The target is a PucR family transcriptional regulator from Tissierellia, possibly a single domain of it.

Target sequence: MENIKQKSFRKSYNKIYHLLKEPDGEELIDTLKVYLESESNSNIAAKKLFIHSNTVRYRIAKIQQICGIDLEDPMERLKIEISLKFIDLFNGESRE

Starting nanobody, numbered sequentially along its chain: EVQLVESGGGLVQAGGSLRLSCVASGIDISGKNMAWYRQPPGNERDWVATIYKEIPIYADSVKGRFTVSRDNAKNTLYLQMNSLEPEDTATYYCWDLKNKIWGQGTLVTVSS

All structures and changes in binding here come from prediction, not measurement.

## Trial 1

With S30G, K53R and I55E together, predicted binding goes down sharply. The variant cannot be placed reliably on the target. In the parent sequence, binder S30 has no regular partner, while in CDR2, K53 forms a salt bridge with target E93 and I55 rests against target F9, F90 and N91. A charged glutamate probably suits those aromatic rings poorly, though no mutation is tested alone here.

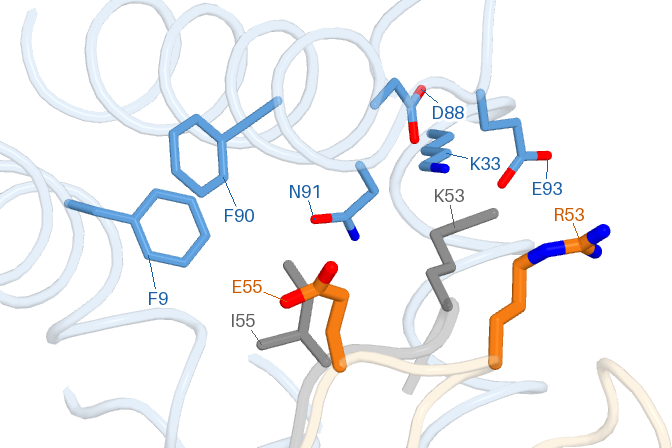
K53R and I55E overlaid on the parent pose near target F9, F90, N91 and E93, with old side chains gray, new ones orange and target residues blue. Each close-up shows one of several predicted models, with close polar atoms joined by dashes; the discussion ignores those that don't recur across predictions.

## Trial 2

Relative to the parent sequence, K53R, I55L and Y58S make the nanobody a poorer predicted binder. R53 still touches target N91 but lacks the salt bridge to E93. L55 lies against target Y17 instead of F9, F90 and N91, and S58 gives up a faint contact with Y17. Binder Y52 gains target I87, while W102 loses target P23. The lost contacts may outweigh the new ones, but the cost cannot be assigned to one mutation.

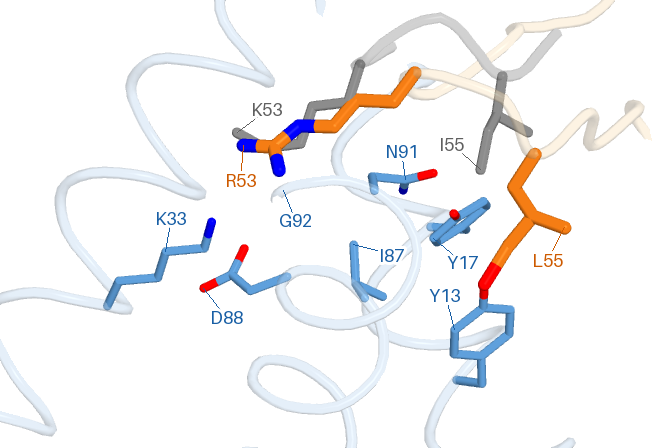
K53R and I55L with target Y13, Y17, K33, I87 and N91.

## Trial 3

The takeaway for P56L is that predicted binding deteriorates. Binder P56, in CDR2, has no consistent contact with the target, and the variant yields no dependable model of the complex, so contacts do not explain the loss. Proline restricts the backbone and may help shape this version of the loop.

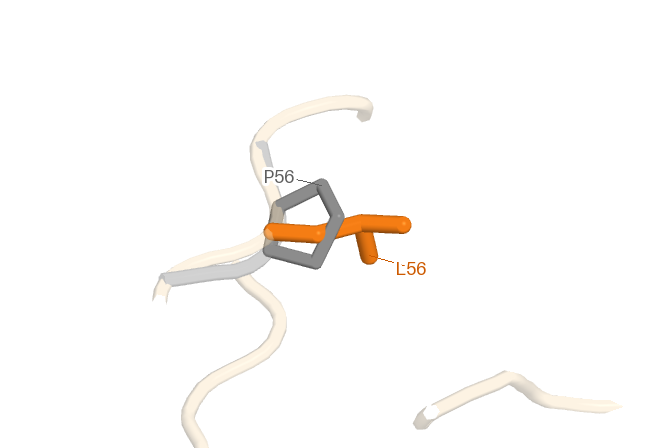
P56L overlaid on the parent pose, with no target residue near enough to draw.

## Trial 4

The predicted effect of W95S is strongly unfavorable for binding. Binder W95, in CDR3, lies against target loop residue P23 and hydrogen-bonds to its backbone. With serine, the binding pose is uncertain. Tryptophan offers a broad ring for proline to rest on and an NH donor, and serine is probably too small to do either job from this position.

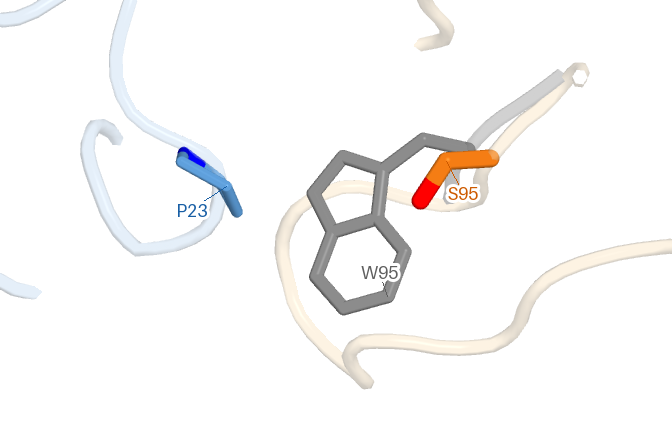
W95S overlaid on the parent pose beside target P23.

## Trial 5

In the Y52F, I55P and L97I variant, the binder's modelled hold on the target is much weaker. No trustworthy pose emerges. The parent's Y52 covers target L20 and I29, I55 meets the patch around target F90, and L97 in CDR3 touches target E26. Proline at 55 could both distort CDR2 and shrink its nonpolar contact, but the lost hydroxyl at 52 or the shifted branch at 97 may also contribute.

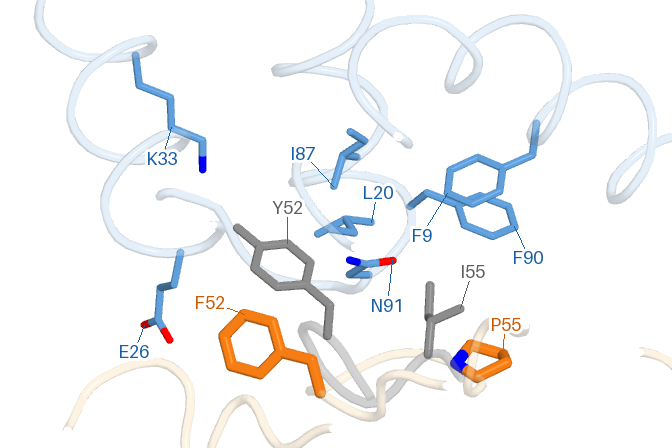
Y52F and I55P overlaid on the parent pose near target F9, L20, I87, F90 and N91.

## Trial 6

With K53Q, predicted binding stays about where it is. Binder K53 pairs with target E93 but also sits close to the positive target K33. Glutamine gives up the salt bridge, removes the like-charge pairing, and hydrogen-bonds to target N91 while staying against it. These effects plausibly cancel, suggesting that a positive charge is optional here. The parent sequence keeps K53.

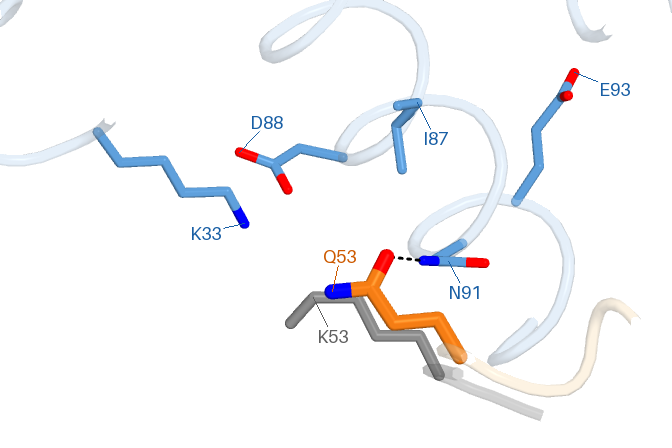
K53Q with target K33, D88, N91 and E93.

## Trial 7

Compared with the parent sequence, N33D, I57D and L97Y give a far poorer predicted binder. The variant has no well-defined position on the target. In the parent, N33 in CDR1 hydrogen-bonds to target E26, L97 touches the same glutamate, and I57 sits against target Y17 and L20. Aspartate at 33 would face a like charge, and at 57 it would bring charge to a nonpolar surface. Either could be costly, as could the bulkier Y97.

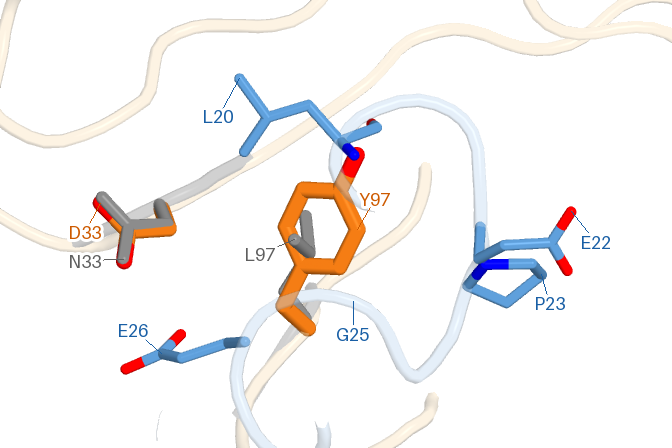
L97Y and N33D overlaid on the parent pose near target L20, P23 and E26.

## Trial 8

For W95Y, the upshot is that predicted binding deteriorates greatly. The complex cannot be modelled with confidence. Tyrosine is aromatic and can donate a hydrogen bond, but its ring is smaller and its donor sits elsewhere. Together with W95S, this suggests that target P23 and its backbone favor the particular shape of tryptophan.

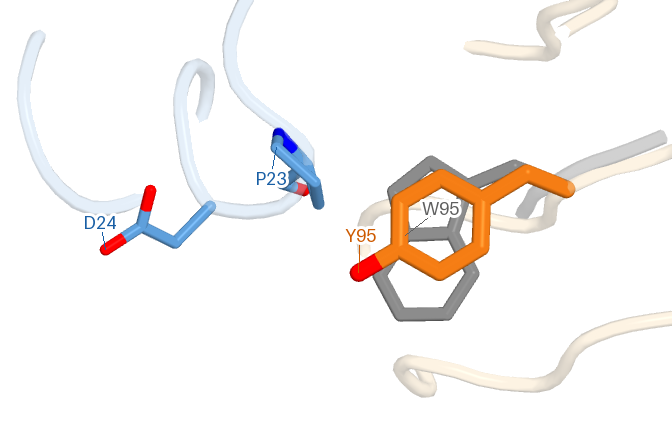
W95Y overlaid on the parent pose beside target P23 and D24.

## Trial 9

I55Y is predicted to be highly unfavorable for binding. Binder I55 fits against target F9, F90 and N91, whereas the tyrosine variant finds no convincing pose. Aromatic neighbors might seem to invite another ring, but tyrosine may be too long and rigid for the space, or its hydroxyl may lack a partner.

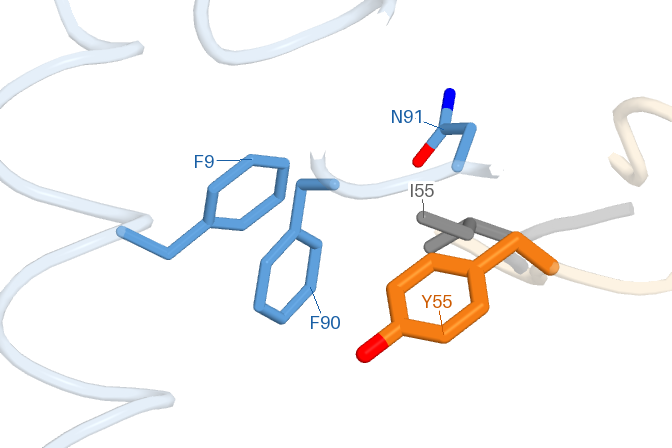
I55Y overlaid on the parent pose near target F9, F90 and N91.

## Trial 10

In the E54Q, I55L and I57V variant, the binder's predicted hold on the target is much stronger. E54 has no lasting contact in the parent, but Q54 now hydrogen-bonds through its backbone to target N91, as do L55 and Y52. The L55 side chain lies against target Y13, I87 and F90, and the smaller V57 keeps target L20 while exchanging Y17 for Y13. Binder Y52 also gains target I87, although W102 loses target P23.

CDR2 appears to fit more closely between the target's helices and the loop carrying N91. I55L is also part of the weaker variant in trial 2, so its company seems to matter, and the gain belongs to the set. All three mutations enter the parent sequence.

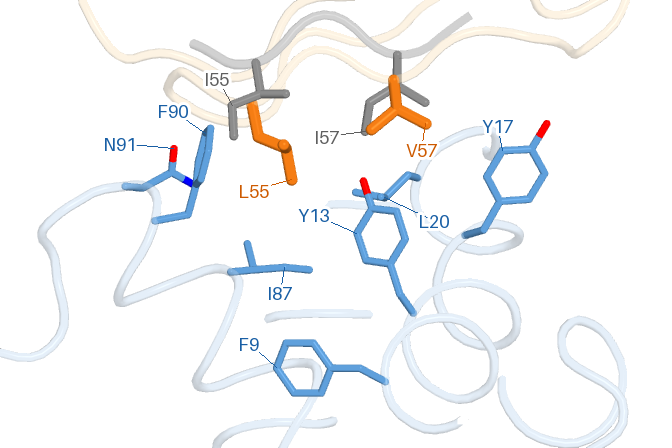
I55L and I57V with target Y13, Y17, L20, I87, F90 and N91.

## Trial 11

Under Y52N, predicted binding falls steeply. Binder Y52 now spans target L20, I29 and I87, with its backbone bonded to target N91. The asparagine variant cannot be positioned reliably. It could in principle keep the backbone bond, but a short polar side chain probably cannot cover these hydrophobic residues.

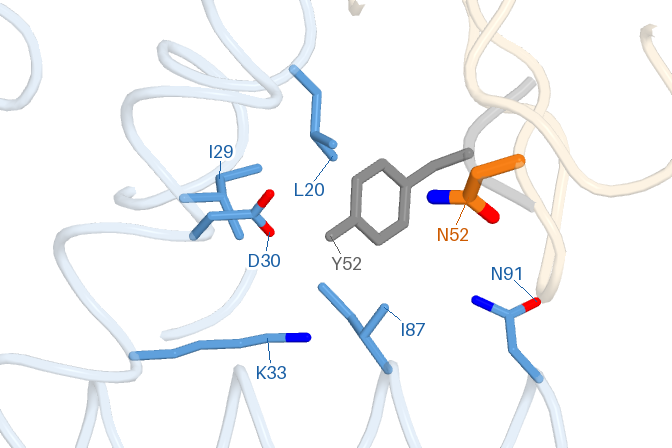
Y52N overlaid on the parent pose near target L20, I29, I87 and N91.

## Trial 12

Relative to the parent sequence, Y52F, Y58V and L97G make a much poorer predicted binder. F52 keeps the tyrosine's contacts and adds target E26. V58 trades a glancing touch on target Y17 for a backbone hydrogen bond to target R10, and binder P56 gains target F90. G97, however, only grazes target P23 and E26, where leucine rests against E26. Removing that side chain and loosening CDR3 is a plausible cause, but it is not isolated, and the contacts hardly explain so large a drop.

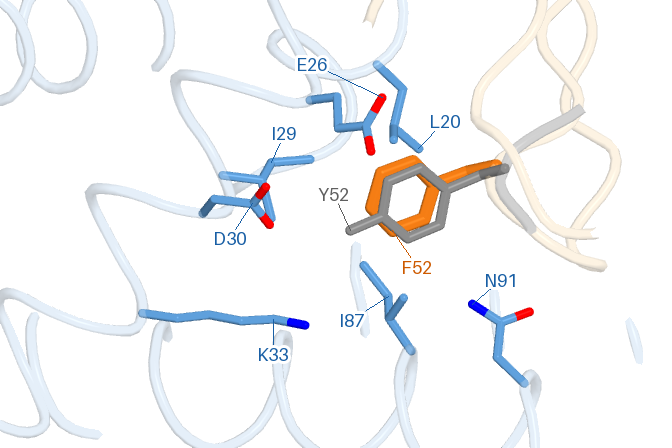
Y52F with target L20, E26, I29, I87 and N91.

## Trial 13

The takeaway for K100G is a large deterioration in predicted binding. Binder K100, in CDR3, forms a salt bridge with E27 on a target helix, and glycine makes no sustained contact. A long, positive side chain suits this acidic stretch, so the lost pairing is the likely cause, perhaps with added backbone flexibility.

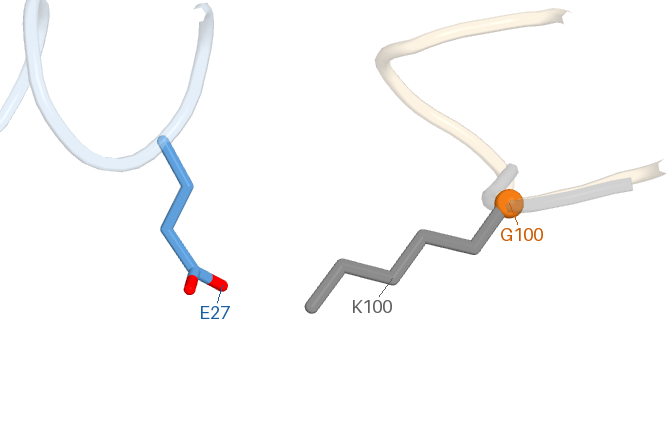
K100G beside target E27.

## Trial 14

Together, Y52E, K53T and Y58M have a strongly unfavorable effect on predicted binding. The variant's placement is unresolved. In the parent, K53 touches target N91 and E93, and Y58 only brushes target Y17. The likeliest problem is replacing the Y52 ring with a charge beside target L20, I29 and I87. That agrees with Y52N, although the other mutations may share the cost.

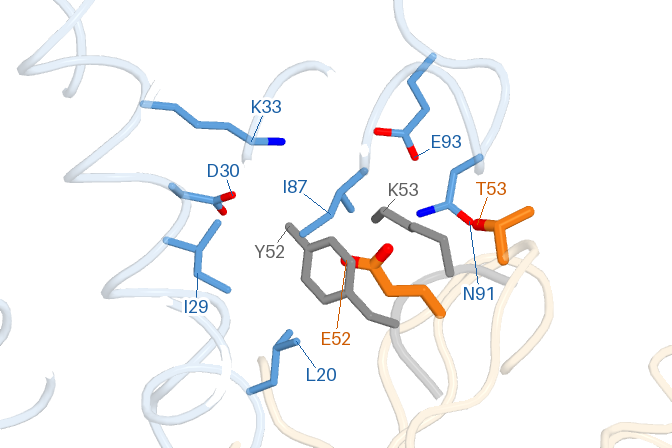
Y52E and K53T overlaid on the parent pose near target L20, I29, I87, N91 and E93.

## Trial 15

In the P56L variant, the binder's modelled hold on the target is stronger. Where P56 has no regular partner, L56 makes a backbone hydrogen bond to target loop residue S94. Nearby, binder K53 gains a salt bridge with target D88, Q54 reaches target F90, and Y52 reaches target E26.

Replacing proline frees a backbone NH and lets the loop adjust, which may matter more than the leucine side chain. The same mutation lowers predicted binding in trial 3, so the benefit appears to depend on having Q54, L55 and V57 around it. P56L joins the parent sequence.

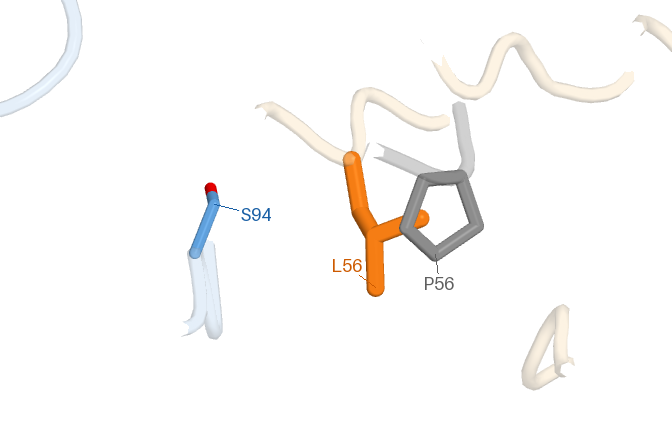
P56L beside target S94.

## Trial 16

With L55I, which restores the starting residue, predicted binding goes down a long way. Binder L55 sits among target F9, Y13 and F90. I55 instead touches target Y17, I87 and N91, with a backbone hydrogen bond to N91. Binder T50 gains contact with target L20, but W47 loses target Y17, Q54 loses F90 and V57 loses Y13. Isoleucine branches closer to the backbone, which may unseat this version of CDR2. In this background, leucine itself matters to the prediction.

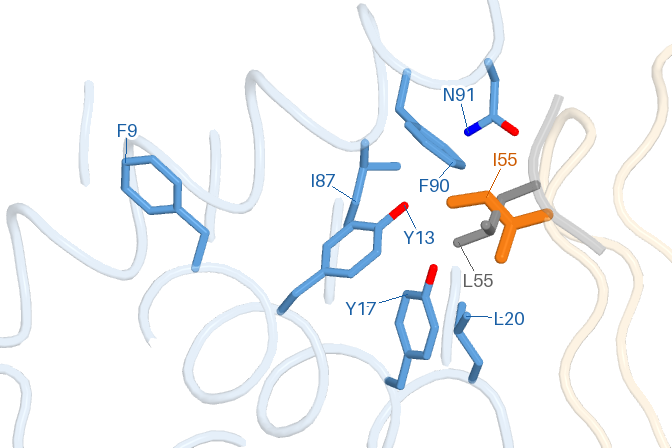
L55I with target F9, Y13, Y17, I87, F90 and N91.

## Trial 17

Against the parent sequence, K53E, V57T and L97I produce a far poorer predicted binder. No credible pose is found. Glutamate at 53 might suit target K33, but it would replace the salt bridge to target D88 with repulsion. T57 would put a hydroxyl against target Y13 and L20, and I97 would reshape the contact with target E26. Their separate costs are unknown.

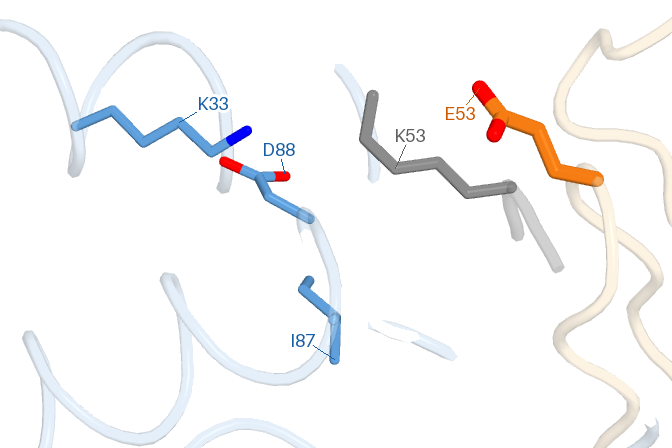
K53E overlaid on the parent pose near target K33, I87 and D88.

## Trial 18

For Y52S, L55Y and W95H, the result is that predicted binding deteriorates severely. The model cannot settle on a pose. The binder loses the ring covering target L20, I29 and I87, the leucine among target F9, Y13 and F90, and the tryptophan against target P23. Each change echoes an earlier loss from a single mutation at that position, so all may contribute.

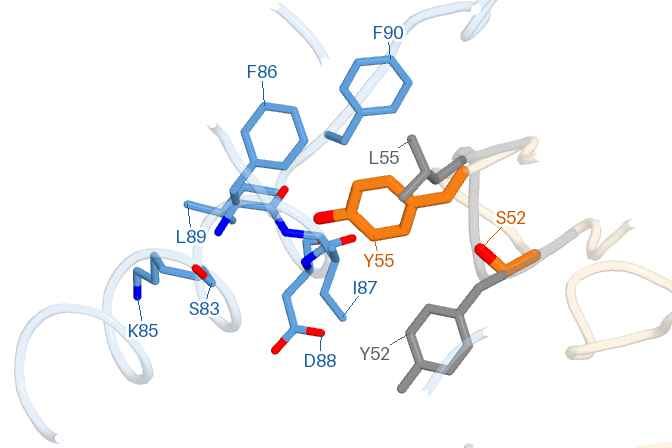
L55Y and Y52S overlaid on the parent pose near target F86, I87, D88 and F90.

## Trial 19

The combination of N33R, V57Y and K98R is predicted to be very unfavorable for binding. Again the pose is too uncertain to interpret. In the parent, N33 and the K98 backbone hydrogen-bond to target E26, and V57 fits against target Y13 and L20. Arginine complements glutamate in charge, but all three replacements are larger, so crowding is a possible explanation.

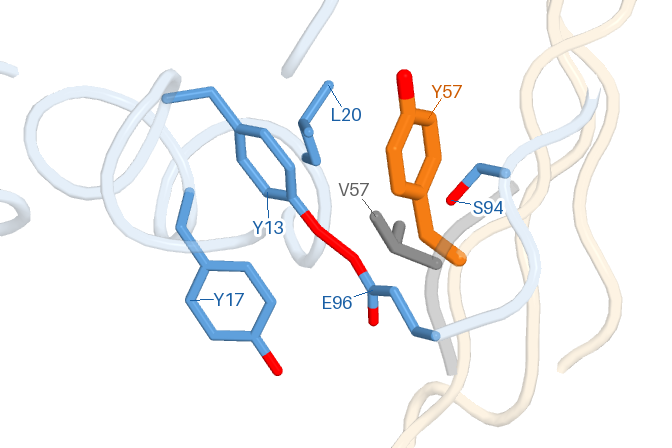
V57Y overlaid on the parent pose near target Y13, Y17, L20 and S94.

## The resulting design

The best design is the trial 15 variant, carrying E54Q, I55L, P56L and I57V, all in CDR2. Its predicted binding is far better than that of the start, and its interface is modelled with moderate confidence.

Final sequence: EVQLVESGGGLVQAGGSLRLSCVASGIDISGKNMAWYRQPPGNERDWVATIYKQLLVYADSVKGRFTVSRDNAKNTLYLQMNSLEPEDTATYYCWDLKNKIWGQGTLVTVSS

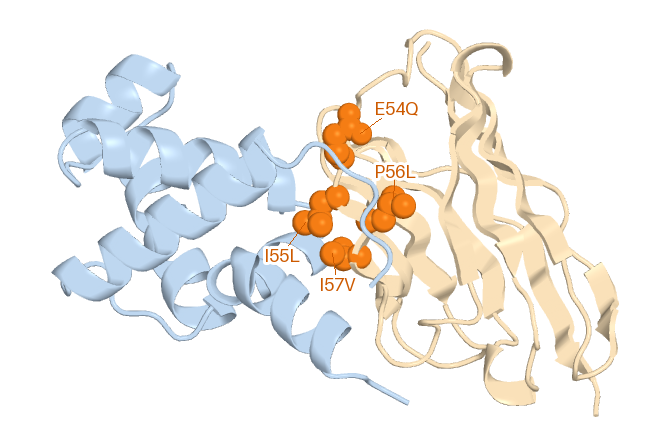
The final complex, with the target pale blue, the binder pale orange and side chains that differ from the start as orange spheres.

## What the predictions favor

On the target's hydrophobic surface, the predictions favor a closely fitted CDR2. Binder Y52 covers target L20, I29 and I87, L55 sits among target F9, Y13 and F90, and the compact V57 meets target Y13 and L20. Leucine at 56 helps only in the remodelled loop. Position 53 accepts glutamine in the starting background, while lysine pairs with target D88 in the final one.

Around target P23, E26 and E27, the predictions favor tryptophan at binder position 95 and lysine at 100. Binder N33, L97 and K98 surround target E26, though none is tested alone. The framework also takes part, untested: Y37 and W102 flank target P23, W47 meets target Y17 and K21, and D60 pairs with target R10.

The changes to avoid are small polar residues at 52, smaller side chains at 95, removal of the lysine at 100, tyrosine at 55, and isoleucine at 55 once the loop is remodelled. Acidic residues facing the hydrophobic surface or the target's own carboxylates also look unfavorable, though that evidence comes only from combined mutations.